Nanobody design against an I78 family peptidase inhibitor

The target is an I78 family peptidase inhibitor from Alphaproteobacteria, possibly a single domain of it: MACSAGTTSKVTSGRCDAAAAQTLIGKSKPTDEEARRITGATIARQIAPGQPVTHDYRAARVTLETDSASGRVVRATCG

The starting nanobody, numbered sequentially along its chain: DVQLVESGGGLVQPGGSLRLSCAASESISDDDFLAWYRQGPGEQRELVAVILSRDRTVYADSVKGRFTISRDNAKNMVYLLMSNLRPEDTAVYYCNRDFGDPWGQGTQVTVSS

Predicted complex (target, then binder):
Amino acid sequence: MACSAGTTSKVTSGRCDAAAAQTLIGKSKPTDEEARRITGATIARQIAPGQPVTHDYRAARVTLETDSASGRVVRATCG
Amino acid sequence: DVQLVESGGGLVQPGGSLRLSCAASESISDDDFLAWYRQGPGEQRELVAVILSRDRTVYADSVKGRFTISRDNAKNMVYLLMSNLRPEDTAVYYCNRDFGDPWGQGTQVTVSS
Repeated sequence: MACSAGTTSKVTSGRCDAAAAQTLIGKSKPTDEEARRITGATIARQIAPGQPVTHDYRAARVTLETDSASGRVVRATCG
Repeated sequence: DVQLVESGGGLVQPGGSLRLSCAASESISDDDFLAWYRQGPGEQRELVAVILSRDRTVYADSVKGRFTISRDNAKNMVYLLMSNLRPEDTAVYYCNRDFGDPWGQGTQVTVSS
């Protein structure tokens, strides 16, 4: 399989990197663009903790749960 | 709260280079996200570059290949090396940690022929 290993930092594979997403925990709420650039996701979903969401899995999506009182990310997952 | 003080801005001709510096008042760790933003006249503040855990870097498309972010944790410094500057790079540049709310006064970069 011939995979391009491009290093163009903004161009994402469209695939959310779970390790990158985890590094957002504890930081202030990023913008959707920041979340996408940092994780490689093309879709950012920002929700309140415990907010019901669809259970579909999307490899290109990052989901951030942000505590509104603190303004900080408390959970960050791909899918 | 970490205080961040930007410096190194100035007037430069198109095609020129500048290095911006950001001094942090407290220790910087490898886990900190350290970023440069800019805000042009009448525009929203936009991300320019961020250096992440394990020194992974991410750049805005508009500066890719021309700007380089780096850090020196021992000196509590973050740098933005800007080359091949264009008039559209004119802005106040801010550094920031972990997307936090305290912003410094920034440093003005003006690119004009």

All structures and binding outcomes here are computed predictions, with no affinity measurements behind them.

1. What happens when the binder's CDR3 changes from F to Q at position 99? Result: A predicted loss. F99 rests against target P30, E34 and I38, whereas the variant cannot be placed reliably. A flexible, polar amide is probably a poor substitute for a ring beside proline and isoleucine. The starting design remains the incumbent, the best so far.

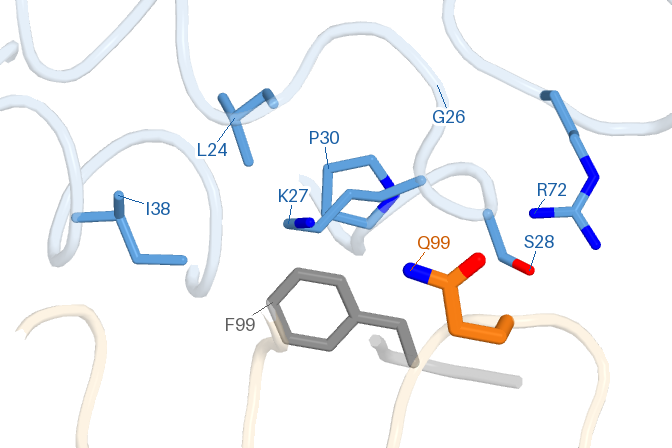
F to Q at position 99, overlaid on the earlier pose near target K27, P30 and I38, with the old side chain gray, the new one orange and target residues blue. In every panel, a dashed line is a polar contact in that particular model; the text counts only contacts that most of the models share.

2. What about F to W at position 99? Result: This is predicted to be deleterious. No dependable binding arrangement emerges. Tryptophan is also aromatic, so the space by target P30, E34 and I38 may select for size and shape too. F99 stays.

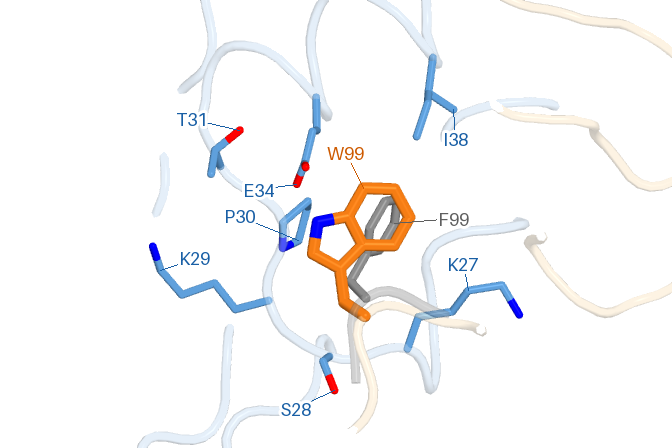
F to W at position 99, overlaid on the earlier pose near target P30, E34 and I38.

3. How does F to Y at position 33, in CDR1, fare? Result: The predicted effect is negative. Binder F33 touches target T23, K27 and I38, but the tyrosine variant's placement is uncertain. The added hydroxyl may crowd the site or lack a hydrogen-bond partner.

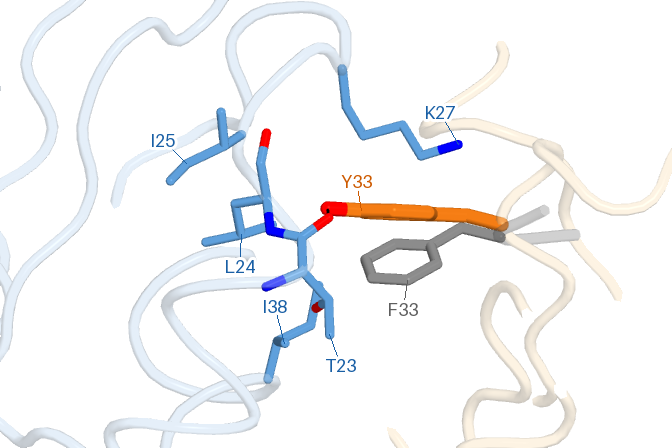
F to Y at position 33, with target T23, K27 and I38.

4. What follows from Y to P at position 59, in CDR2, plus D to E at position 98, in CDR3? Result: The pair brings a predicted loss. Binder Y59 only grazes target R37, while D98 forms a salt bridge with K27 and a backbone hydrogen bond with S28. The variant has no reliable fit. Proline could distort the backbone, or the longer glutamate could misplace the charge, and the two cannot be separated.

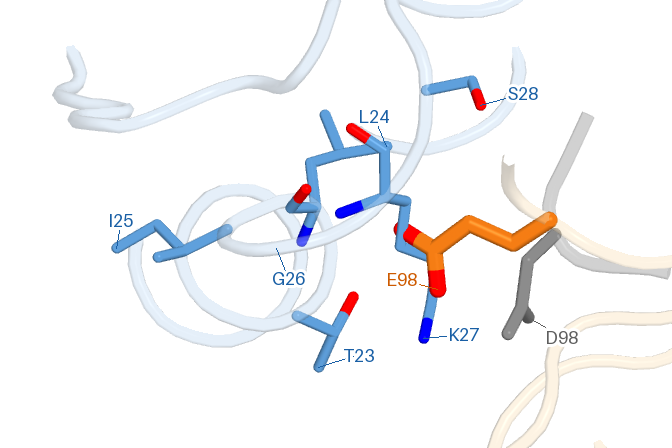
D to E at position 98, overlaid on the earlier pose near target K27 and S28.

5. What does V to I at position 58, in CDR2, do? Result: A predicted gain. Valine lies against target R37, and isoleucine keeps that contact while also reaching I38. Its extra carbon plausibly fills space against this helix. The variant with I58 becomes the incumbent.

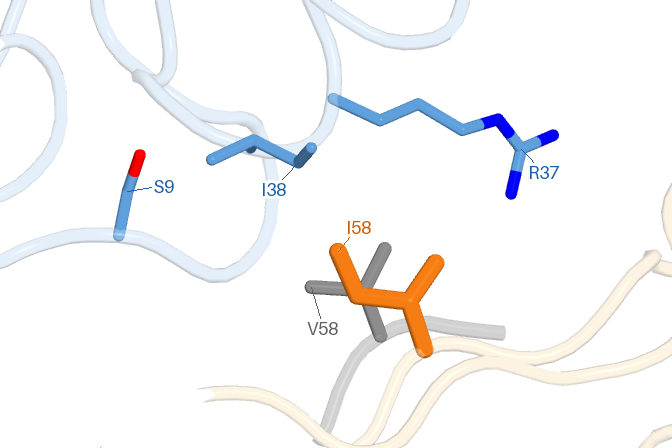
V to I at position 58, with target S9, R37 and I38.

6. And I to A at position 58? Result: The predicted loss is large. The model no longer settles on a position for the binder. Alanine is likely too short to reach target R37 and I38, consistent with the order isoleucine, valine, alanine from most to least favored. I58 stays.

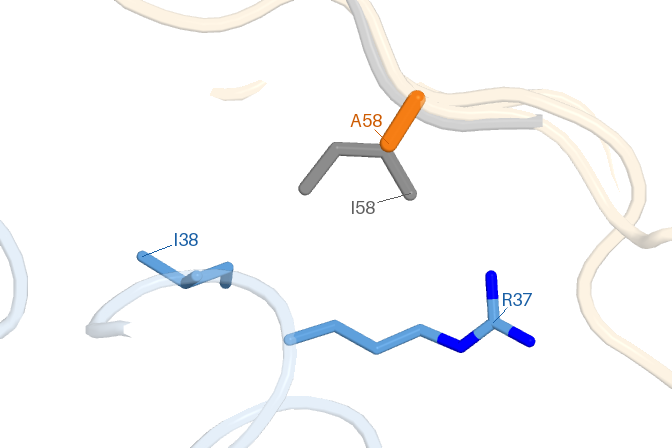
I to A at position 58, overlaid on the earlier pose near target R37 and I38.

7. How does L to I at position 52, in CDR2, fare with G to A at position 100, in CDR3? Result: Together they are predicted to be deleterious. In the incumbent, L52 meets target I38 and G100 just brushes S28, but the variant's placement is unreliable. One change moves a side-chain branch and the other restricts the backbone. This trial cannot apportion the loss.

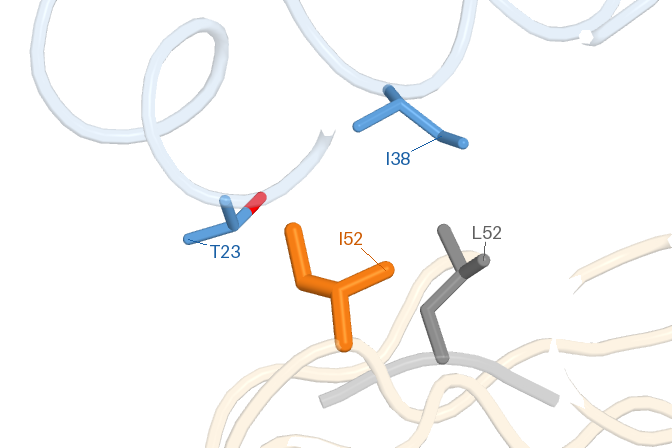
L to I at position 52, with target T23 and I38.

8. What does L to I at position 52 do alone? Result: The predicted effect is negative. Binder I52 gives up leucine's contact with target I38 and only skims T23. Branching nearer the backbone seems to put the same nonpolar bulk in a less useful place. L52 stays.

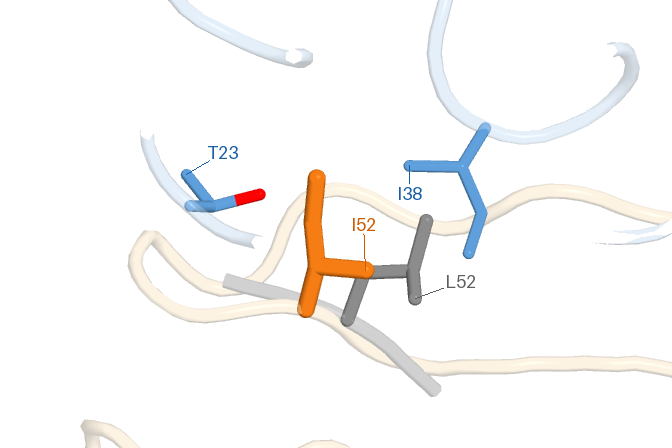
L to I at position 52 as a single change, beside target T23 and I38.

9. What comes of F to P at position 33 with F to S at position 99? Result: A large predicted loss. The binder sheds the rings that flank target I38, one also meeting T23 and K27 and the other P30 and E34, and no trustworthy arrangement is found. Lost nonpolar surface is a likely cause, though proline may also reshape CDR1.

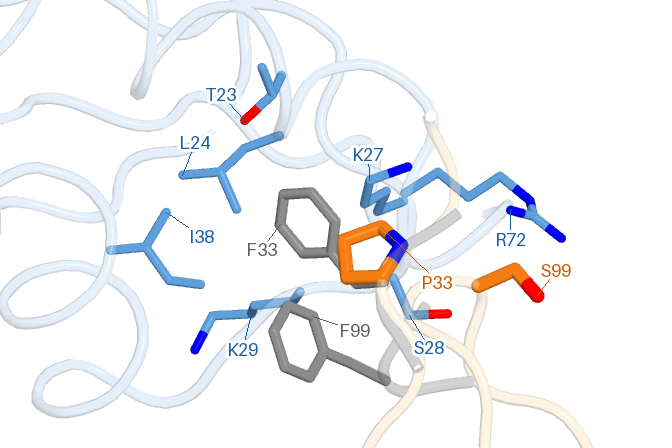
F to P at position 33 and F to S at position 99, overlaid on the earlier pose near target T23, K27 and I38.

10. What about D to E at position 32, in CDR1, with G to Q at position 100? Result: The predicted effect is strongly negative. Binder D32 and G100 have only marginal contact with target K27 and S28, respectively, yet the variant cannot be docked with confidence. The old contacts do not explain so large a loss.

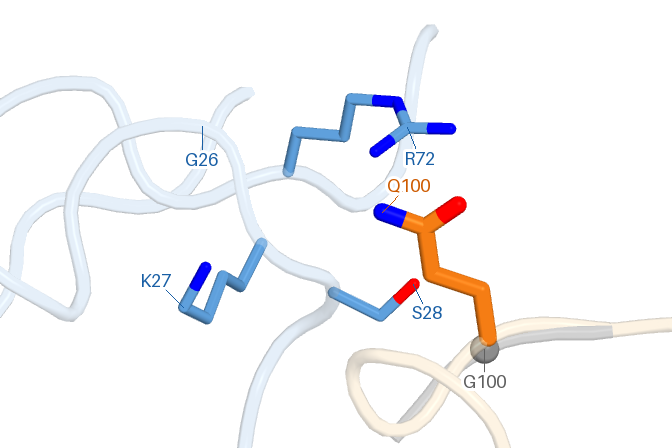
G to Q at position 100, overlaid on the earlier pose near target K27, S28 and R72.

11. How does the binder respond to D to S at position 31, in CDR1, and Y to D at position 59? Result: The pair is predicted to be about neutral. Position 31 keeps its backbone hydrogen bond to target K27, and position 59 keeps one to R37 that the incumbent also has. Bonds made through the backbone can outlast a side-chain swap, which probably explains the tolerance. Neither change is kept.

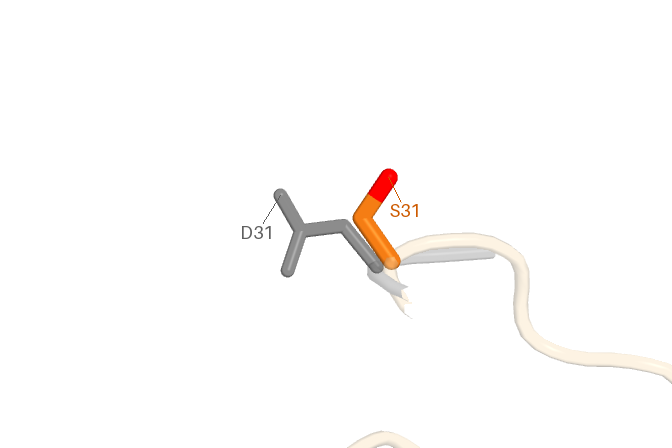
D to S at position 31, with no target residue near enough to draw.

12. What is the effect of F to I at position 33? Result: It is predicted to be beneficial. Binder I33 retains target T23 and K27 and trades I38 for L24. Elsewhere, binder V50 now meets I38, F99 reaches K27, and R56 forms a salt bridge with target D17. A compact nonpolar side chain may let the surfaces settle together better than either phenylalanine or tyrosine does. I33 joins I58 in the incumbent.

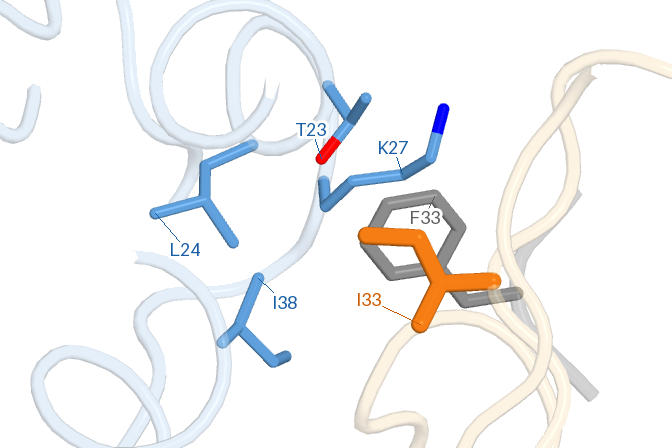
F to I at position 33, with target T23, L24, K27 and I38.

13. On this incumbent, what does F to N at position 99 do? Result: It gives a large predicted loss. Binder F99 now spans target L24, K27, P30, E34 and I38, and the asparagine variant has no dependable placement. A small polar amide presumably cannot cover this broad, partly nonpolar patch.

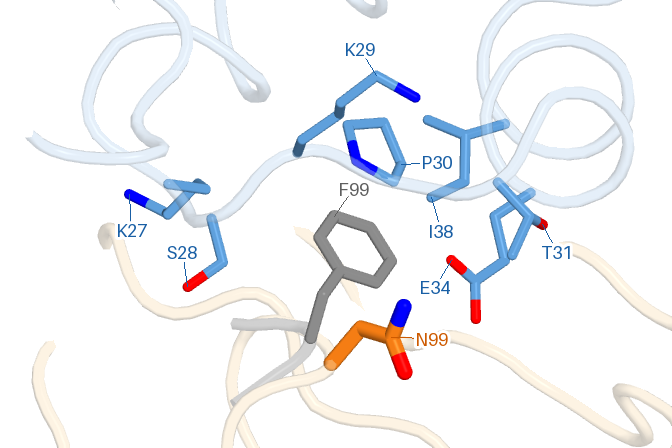
F to N at position 99, overlaid on the earlier pose near target K27, P30, E34 and I38.

14. What follows from D to N at position 98 with G to D at position 100? Result: The predicted effect is positive. In the incumbent, D98 still touches target K27 but no longer forms its salt bridge. N98 keeps the contact and restores the backbone hydrogen bond with S28. Where glycine only brushed S28, D100 hydrogen-bonds to it and forms a salt bridge with target R72. Moving the negative charge along CDR3 appears to give it a partner, though neither change is tested alone. Both enter the incumbent.

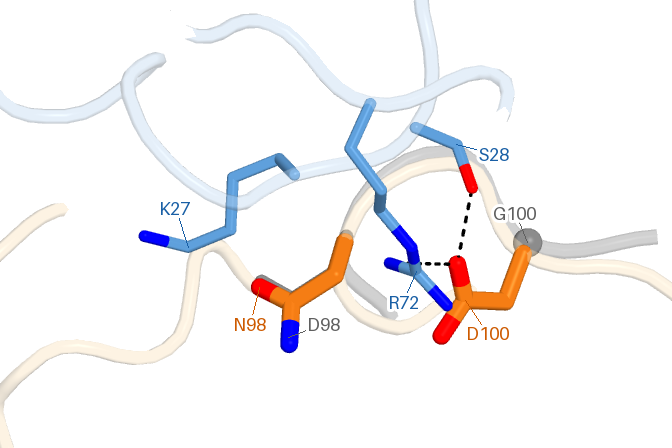
D to N at position 98 and G to D at position 100, with target K27, S28 and R72.

15. How does R to L at position 56, in CDR2, fare with F to I at position 99? Result: The combination is predicted to be strongly deleterious. Leucine cannot make R56's salt bridge with target D17, and isoleucine lacks the ring that covers L24, P30, E34 and I38. The binder's placement becomes uncertain, and either change could be responsible.

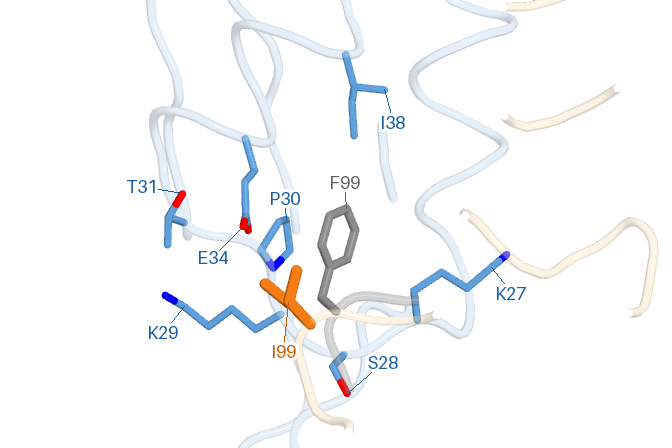
F to I at position 99, overlaid on the earlier pose near target P30, E34 and I38.

16. What about V to I at position 50, in CDR2, with F to L at position 99? Result: A large predicted loss. Binder I50 touches target I38 just as valine does, but L99 keeps only P30, losing L24, E34 and I38. The contacts point toward position 99, although the change at 50 may contribute. The incumbent stands.

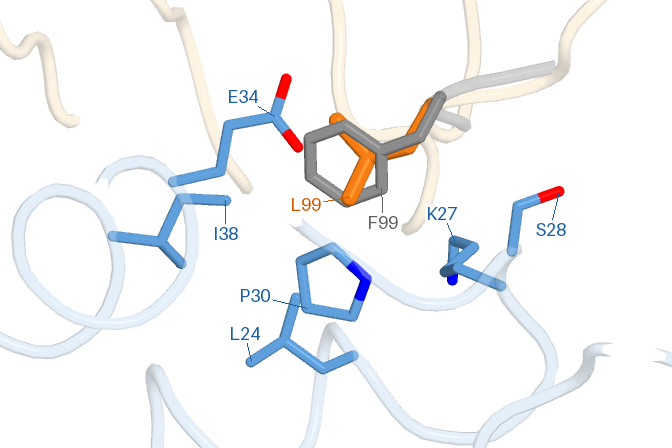
F to L at position 99, with target L24, P30, E34 and I38.

The overall best design comes from trial 14 and carries I33, I58, N98 and D100. It shows a large predicted gain over the start, with moderate confidence in its modelled interface.

Its sequence is: DVQLVESGGGLVQPGGSLRLSCAASESISDDDILAWYRQGPGEQRELVAVILSRDRTIYADSVKGRFTISRDNAKNMVYLLMSNLRPEDTAVYYCNRNFDDPWGQGTQVTVSS

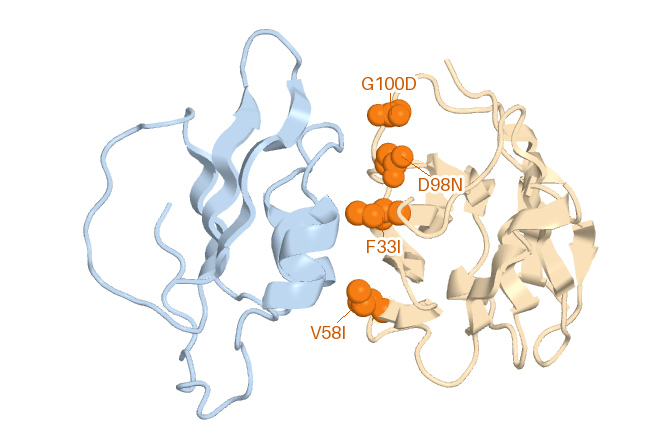
The whole final complex, with the target pale blue, the binder pale orange and the side chains that differ from the start as orange spheres.

For this target, the predictions favor closely fitted nonpolar side chains against the helical residues T23, L24, R37 and I38 and the loop residue P30. On the binder, that means phenylalanine at 99, isoleucine at 33 and 58, and leucine at 52, supported by V50 and framework L47. Around this core they favor complementary polar groups: binder R56 opposite target D17, framework Y37 hydrogen-bonded to E34, and N98 with D100 along K27, S28 and R72. Positions 31 and 59, which bond through the backbone, appear more tolerant.

The predictions disfavor replacing F99, since every variant that does so, alone or in a pair, loses ground. They also argue against shortening position 58, tyrosine at 33 and isoleucine at 52. The prolines at 33 and 59, and alanine or glutamine at 100, appear only in losing pairs, so the case against them is less certain.